The target is an archaeal protein, MJ1316 RNA cyclic group end recognition domain-containing protein, possibly a single domain of it. The site is rich in positive charge, with R30, R49, R50, R58 and K63 lying among D29, H56, A57, P60 and Y62.

Target sequence: MARSAREVLNALRWRNGFGLARAEIWVSDRTRPGAMRVVPGAEVTELGRRYFSTAHARIPYYKILRILYAAEVLFERKTPGR

The binder is a nanobody, numbered sequentially along its chain, which starts as: EVQLVESGGGVVQPGGSLRLSCVASRITVSRNDMAWYRQTPGNQRDWLATIDDDGELSYADSVKGRFTVSRDNAKNTVYLQMNSLRPEDTALYYCRDELYDYWGQGTLVTVSS

Backbone model:
């Protein structure tokens, strides 16, 4: 059973032994080299229904490509890259 | 090529109102999450409001109750109604397509007495 990006972020935020602040969230962004940017988990201020927020942005969960925690991939979108 | 063109900016007094428009081409605003951002010099762009593909609205705390995002699907246009404007609302205002990461050129709003 595959977890959604939202479920992974909530698990990191609320489960014992984890800390969202230590995560790296890879987000698609066509304006950047490599078509992605990294949002540190420490910048996340709110986990909403369809979006997560930072101080400056509200980012839809569907933009998340990967979630890394302690160098492990906890979420990866299995899109062909197109 | 996708284009987003903002308009409606100008100079207003504190307490005034403006309506910004964002006309889109080669994307359909009702099929995308469309958002408004603003930017002051030396700072990054800050999210203000979103109208998603289902028509659900969301707002940053700094503008909630004062700004309203809406759209007119027949005109392929997104609006930002700005009421009770304050000097700190002075900024360059951008429309953005969240799915494809397109931005407009921006429209300038100056709130000054």
């Amino acid at each position: 059973m595959a977890r959604s990006a939202r479920e992974v972020l909530n698990a990191l935020r609320w489960r014992n032994g984890f800390g969202l602040a230590r995560a790296e969230i890879w987000v698609s962004d066509r304006t950047r080299p490599g078509a992605m940017r990294v949002v540190p988990g420490a910048e996340v201020t709110e986990l909403g229904r369809r979006y997560f927020s930072t101080a400056h942005a509200r980012i839809p969960y569907y933009k998340i490509l990967r979630i890394l925690y302690a160098a492990e991939v906890l979420f990866e979108r299995k899109t062909p890259g197109r | 090529e996708v284009q987003l063109v903002e308009s409606g900016g100008g100079v207003v007094q504190p307490g005034g109102s403006l309506r910004l428009s964002c006309v889109a081409s080669r994307i359909t605003v009702s099929r995308n999450d469309m958002a408004w951002y603003r930017q002051t010099p030396g700072n990054q762009r800050d999210w203000l409001a979103t109208i998603d593909d289902d028509g659900e609205l969301s707002y940053a705390d700094s503008v909630k109750g004062r700004f309203t995002v809406s759209r007119d699907n027949a005109k392929n246009t997104v609006y930002l109604q700005m009421n009770s404007l304050r000097p700190e609302d002075t900024a360059l205002y951008y429309c953005r397509d969240e799915l494809y990461d397109y931005w407009g050129q921006g429209t300038l709003v100056t709130v000054s007495s």

All structures and outcomes here are computed, not measured. Each mutant makes its swaps in the binder, starting from the baseline, the best design so far.

Binder D52, in CDR2, lies against target R50 in a salt bridge, while R96, in CDR3, sits near the like charge of target K63. Is the D52→E, R96→Y mutant predicted to be better, worse or tied?

Result: Better, and both swaps enter the baseline. E52 keeps the bridge and reaches target Y51, though binder D33 loses its own bridge to R50. Y96 only grazes K63. Relief of charge repulsion may help, but either swap could be responsible.

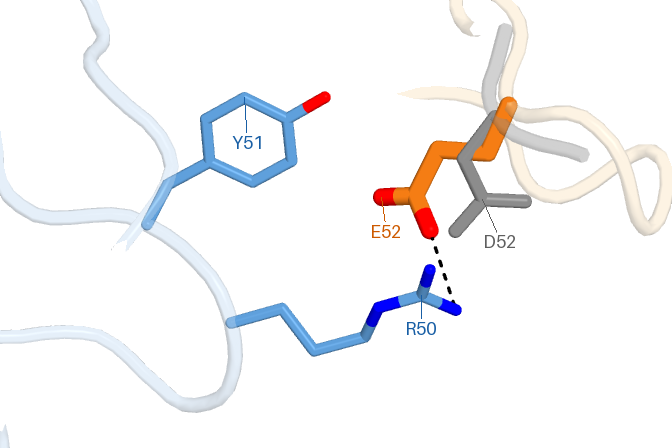
D52→E beside target R50 and Y51, with the old side chain gray, the new one orange and target residues blue, as in all close-ups. Only one of the repeated predictions is pictured each time, with dashes for its possible hydrogen bonds; the text goes by what most predictions agree on, which may be fewer bonds.

In CDR3, L99 brushes target Y62 and K63. D101 bridges to K63, hydrogen-bonds to the backbone of target R30, and rests against R30 and the like-charged D29. How do L99→H and D101→R affect predicted recognition?

Result: Recognition suffers badly, and the baseline stays. The mutant cannot be placed reliably on the target. Arginine plausibly turns attraction to K63 into repulsion, although histidine may contribute.

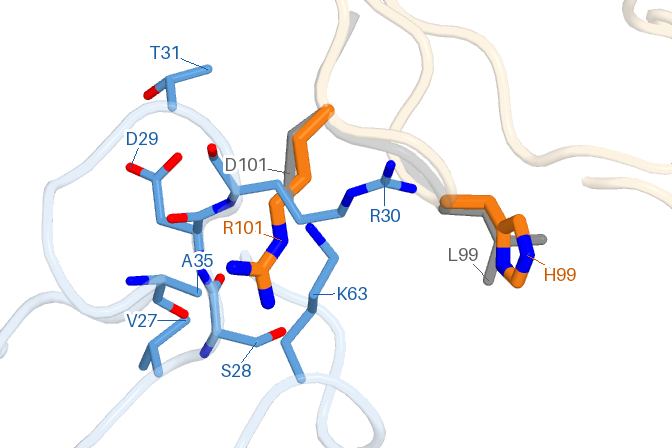
D101→R and L99→H overlaid on the baseline pose, near target D29, R30 and K63.

In CDR2, T50 lightly contacts target Y51, and S58 lightly contacts target R58. Do T50→D and S58→D improve predicted binding?

Result: No, this is a regression, and neither is kept. Both aspartates form salt bridges with target R58, so the contacts do not explain the loss. Stripping water from crowded carboxylates may cost more than the bridges return.

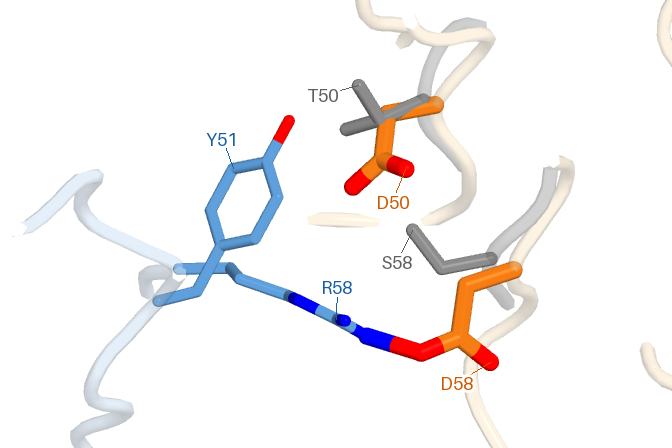
T50→D and S58→D with target Y51 and R58.

CDR2 residue E56 forms a salt bridge with target R49, while D101 links target R30 and K63. If the baseline acquires E56→D and D101→S, which way does predicted binding move?

Result: Downward, so both are dropped. D56 still bridges to R49, and other salt bridges rearrange. S101 hydrogen-bonds to K63 but loses the charge pairing and the bond to the R30 backbone, a likely cost.

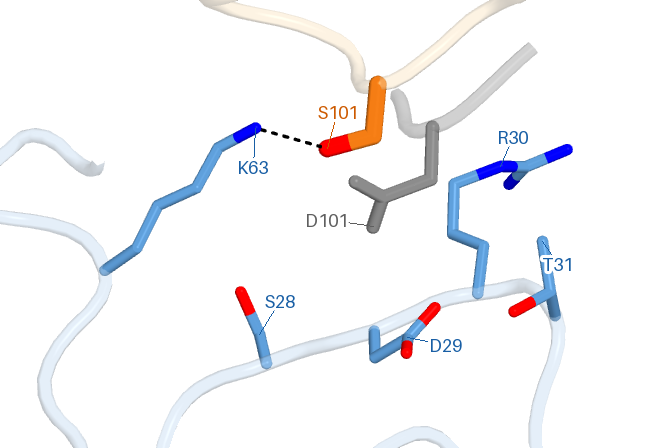
D101→S near target D29, R30 and K63.

Next to D101 and its bridge to target K63, binder Y102 grazes target R30. Does the prediction put D101→I with Y102→F ahead of the baseline, behind it or level?

Result: Far behind, with no dependable binding arrangement, and the baseline stands. Both swaps remove polar groups beside a charged patch. Isoleucine in particular cannot replace the hydrogen bonds of aspartate.

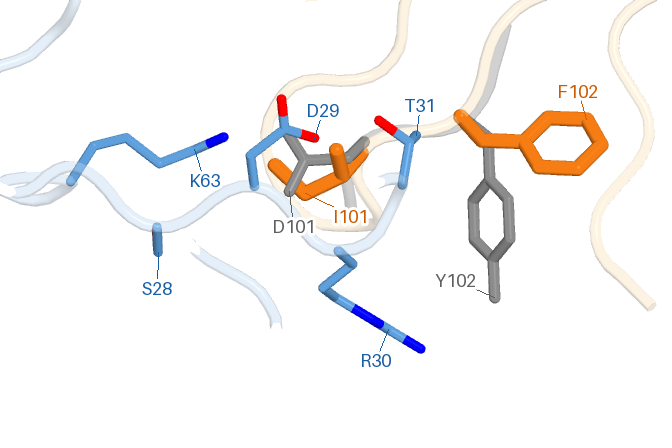
D101→I and Y102→F overlaid on the baseline pose, near target R30 and K63.

Binder E56 pairs with target R49, and Y96 just reaches target K63. What happens to modelled recognition with E56→D and Y96→R?

Result: It suffers, and the swaps are discarded. D56 retains its bridge, R96 skims target D29, and binder E98 loses contact with target P60. Restoring a positive charge near this basic surface may be the problem.

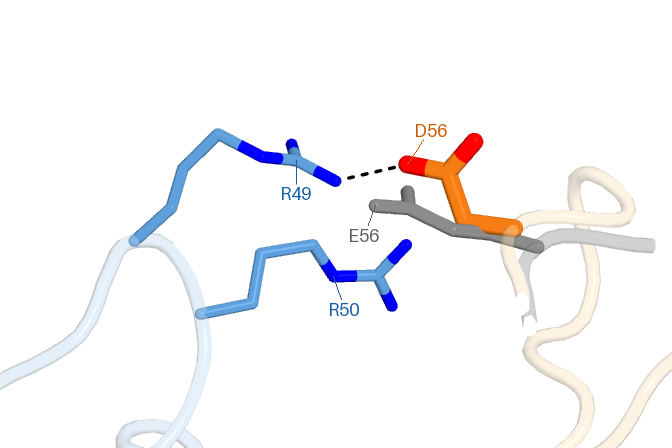
E56→D beside target R49 and R50.

With E56 bridging to target R49 and L99 only brushing target Y62 and K63, is E56→D plus L99→D a predicted improvement?

Result: No, it falls behind and is not kept. D99 hydrogen-bonds to Y62, but D56 has no lasting contact. New bridges from binder E52 and E98 to target R58 apparently fail to compensate. Position 99 may prefer a nonpolar side chain.

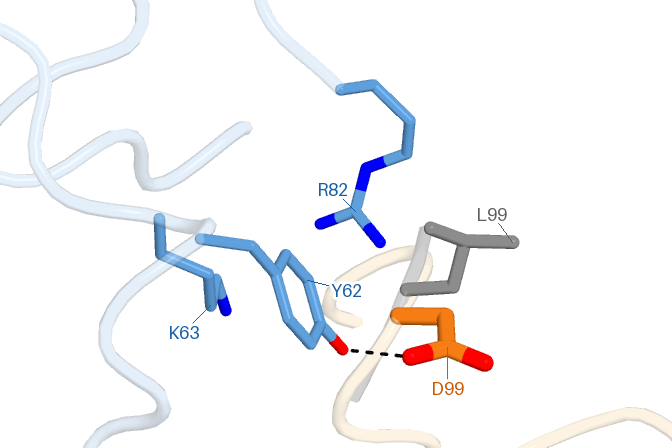
L99→D near target Y62, K63 and R82.

In CDR3, E98 rests on target P60 and makes a backbone hydrogen bond to target K63, while L99 skims target Y62 and K63. Where would E98→Q and L99→M take predicted binding?

Result: Upward, and both join the baseline. Q98 preserves the glutamate's contacts without its charge. M99 settles against Y62, as does binder D33, which gives up a hydrogen bond to target Y51. Flexible methionine may fit the aromatic ring better than branched leucine.

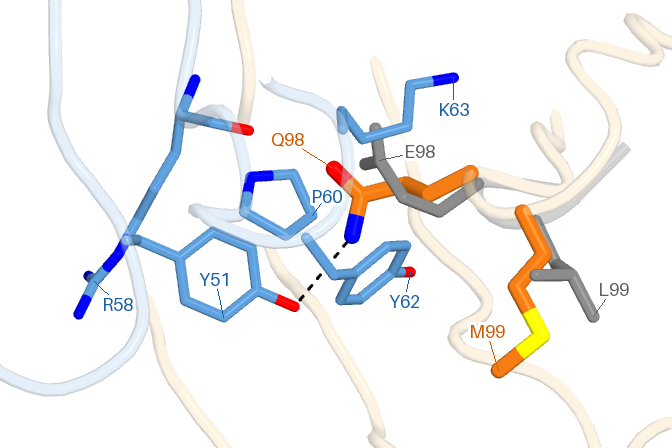
E98→Q and L99→M with target P60, Y62 and K63.

Binder E56 now bridges to target R49 and R50, and D101 still holds target R30 and K63. Better, worse or tied: what is predicted for E56→W with D101→Y?

Result: Much worse, so the baseline is unchanged. No trustworthy pose emerges. Replacing acids with bulky rings probably sacrifices salt bridges in both loops and may crowd the interface.

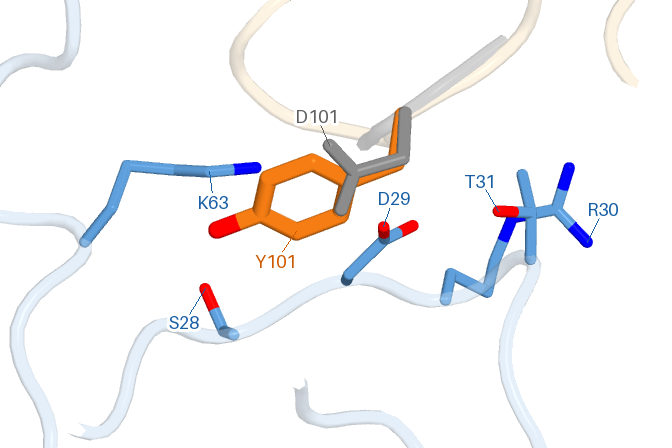
D101→Y overlaid on the baseline pose, near target D29, R30 and K63.

Binder E52 lies along target R50 and pairs with its charge, while M99 leans on target Y62. How does predicted recognition respond to E52→Y and M99→L?

Result: It declines, and neither swap stays. Y52 touches R50 without a salt bridge, and L99 again makes only glancing contact with Y62 and K63. The looser fit at 99 is a plausible cause, though the ring at 52 may share the blame.

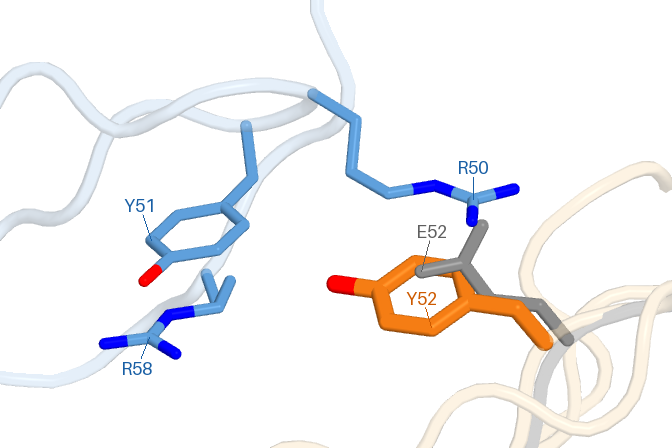
E52→Y with target R50, Y51 and R58.

Binder Y96 grazes target K63, the salt-bridge partner of D101. Do Y96→K and D101→E improve computed binding?

Result: No, they bring a large regression and are dropped. The mutant has no reliable placement. Lysine may repel K63, and glutamate, despite keeping the charge, may be too long for the geometry that aspartate fits.

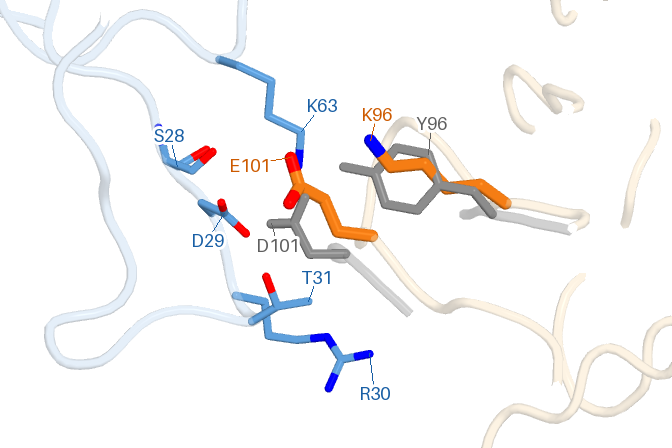
D101→E and Y96→K near target R30 and K63.

The CDR3 tyrosines Y96 and Y100 only lightly touch target K63 and R30, respectively. Which way would Y96→G and Y100→L move predicted binding?

Result: Sharply downward, leaving the baseline in place. The binding arrangement becomes uncertain. Such faint contacts do not explain this, but the rings may support the loop's shape, which glycine could loosen.

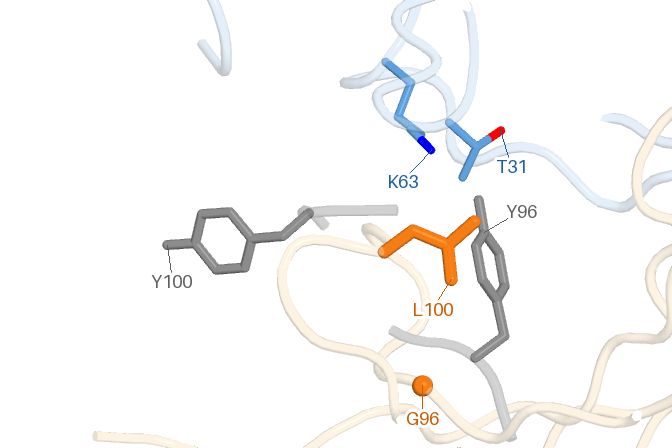
Y100→L and Y96→G with target T31 and K63.

Binder E56 pairs with target R49 and R50, while Q98 contacts target P60 and makes a backbone bond to target K63. Is the E56→D, Q98→E mutant predicted to win, lose or tie?

Result: A tie, so the baseline is retained. The shorter D56 loses its bridges, whereas E98 keeps the glutamine's contacts and adds a bridge to target R58. The effects may cancel, or both may be small.

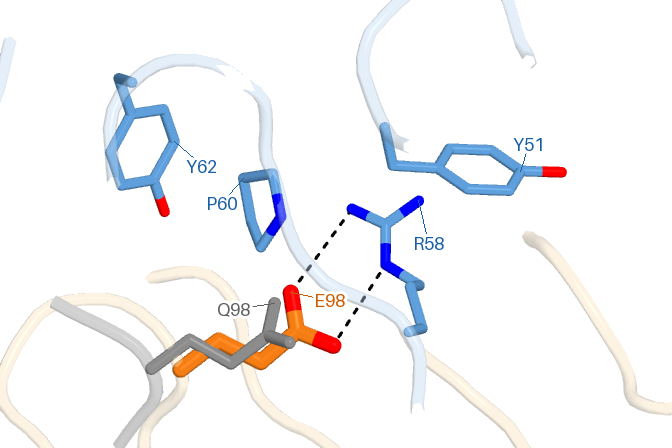
Q98→E with target R58, P60 and Y62.

Y59, in CDR2, brushes target R58, and D101 bonds to target R30 and K63. What do Y59→T and D101→P do to modelled recognition?

Result: It suffers greatly, with no convincing pose, and both swaps are discarded. Proline lacks the carboxylate and constrains the backbone, which could distort CDR3. The contribution of threonine cannot be separated.

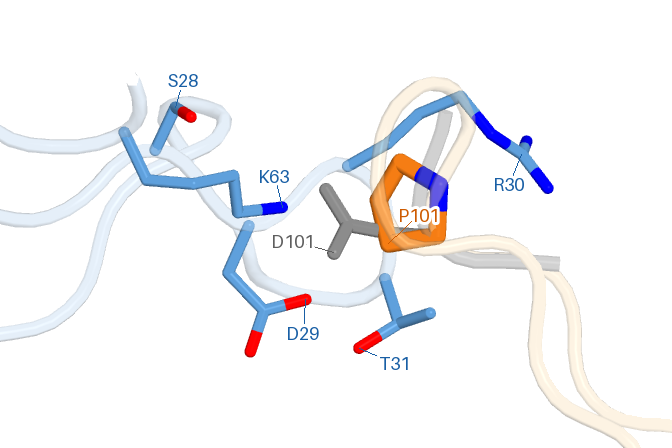
D101→P overlaid on the baseline pose, near target D29, R30 and K63.

D33, in CDR1, sits against target Y62 and hydrogen-bonds to it, while Y102 skims target R30. Is D33→I with Y102→Q a step forward in predicted binding?

Result: No, a large step back, and the baseline holds. The mutant cannot be positioned with any certainty. Isoleucine cannot supply the bond to Y62, and losing the ring at 102 may also unsettle CDR3.

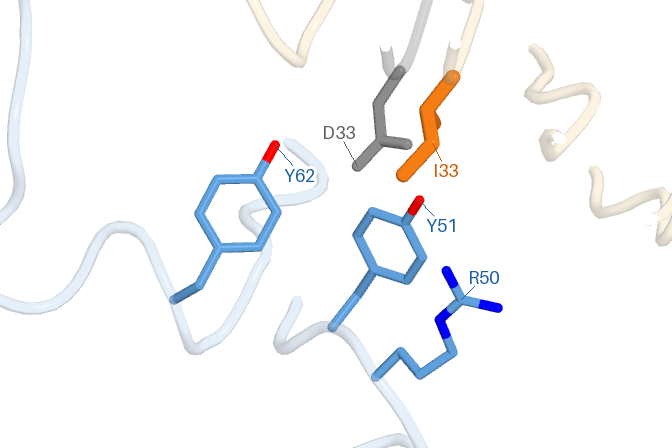
D33→I with target R50, Y51 and Y62.

In CDR2, E52 lies against target R50 in a salt bridge, and D53 has no persistent target contact. In which direction would E52→M and D53→G shift predicted binding?

Result: Upward, and the mutant becomes the baseline. M52 stays against R50 without the bridge, and G53 makes no steady contact. Methionine may suit the hydrocarbon stretch of arginine while binder D54 and E56 satisfy its charge. Glycine could also ease the loop's turn or reduce crowding among acids.

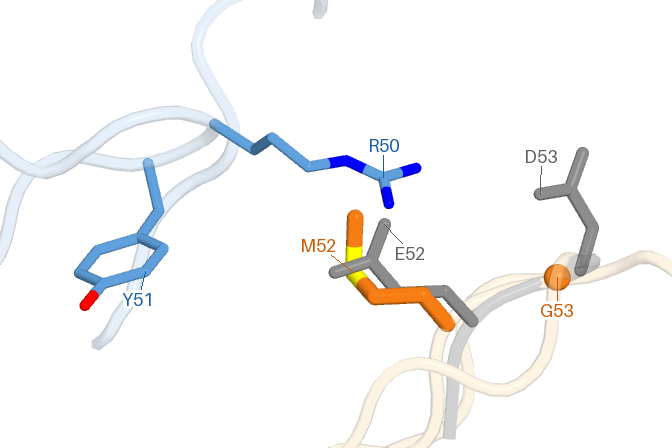
E52→M and D53→G near target R50 and Y51.

Binder M52 rests on target R50, and Y96 grazes target K63. Does M52→W with Y96→D come out better, worse or tied in the prediction?

Result: Far worse, and neither is adopted. W52 spreads across target R50, Y51 and P60, but D96 finds no steady partner and binder S58 loses a hydrogen bond to target R58. Tryptophan may be too bulky, or the loop may need its tyrosine at 96.

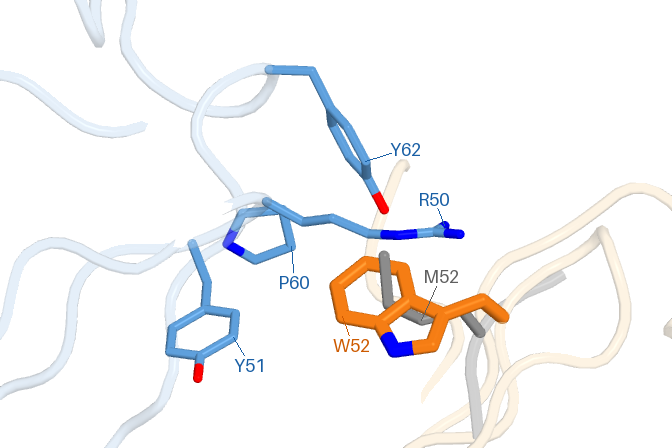
M52→W with target R50, Y51, P60 and Y62.

Binder Y100 brushes target R30, beside D101 and its bridge to target K63. How does predicted recognition change with Y100→N and D101→S?

Result: It weakens, and the baseline stays. N100 also only brushes R30. S101 hydrogen-bonds to both R30 and K63, but a neutral hydroxyl probably cannot make up for the lost charge pairing.

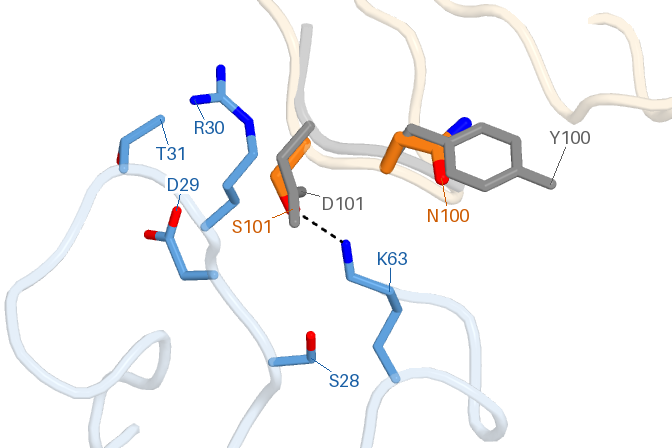
D101→S and Y100→N near target D29, R30 and K63.

The best design overall is the E52→M, D53→G mutant, which carries D52→M, D53→G, R96→Y, E98→Q and L99→M relative to the start. It is predicted to bind far better than the starting nanobody, with a confidently modelled interface.

Final sequence: EVQLVESGGGVVQPGGSLRLSCVASRITVSRNDMAWYRQTPGNQRDWLATIMGDGELSYADSVKGRFTVSRDNAKNTVYLQMNSLRPEDTALYYCYDQMYDYWGQGTLVTVSS

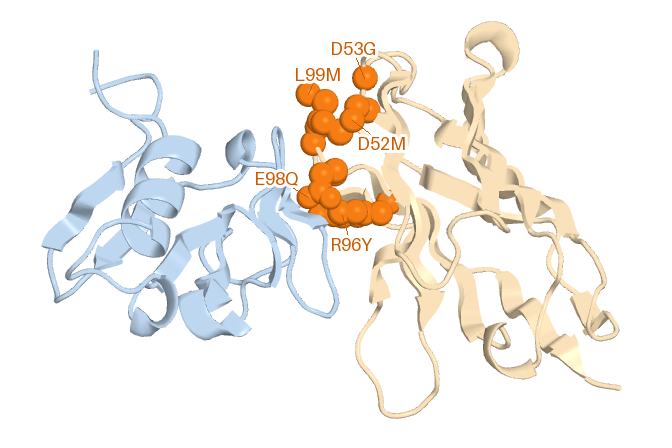
The whole final complex, with the target pale blue, the binder pale orange and side chains that differ from the start as orange spheres.

What does this target want? Swaps came in pairs, so single-position preferences are inferences. The predictions favor aspartate at binder position 101, joining target K63 and the R30 backbone despite nearby D29. Every mutant replacing it fares worse, even the one with glutamate. They also favor keeping acids at binder 54 and 56 for target R49 and R50, and D33 for its hydrogen bond to target Y62.

Around these polar contacts, the predictions favor flexible nonpolar side chains, with binder M52 against target R50 and M99 against target Y62. Glycine is accepted at binder 53, and glutamine or glutamate can cover target P60 from 98. The framework contributes too: binder Y37, Q44, D46 and W47 meet target H56 to R58, including a backbone hydrogen bond from W47 to H56.

The predictions argue against positive charge at binder 96 or 101, aromatic rings at 52, and giving up the tyrosines at 96, 100 and 102, however slight their contacts look. Even on this basic surface, extra acids at binder 50 and 58 or at 99 come with weaker predicted binding, so a new salt bridge is not enough reason to keep a swap.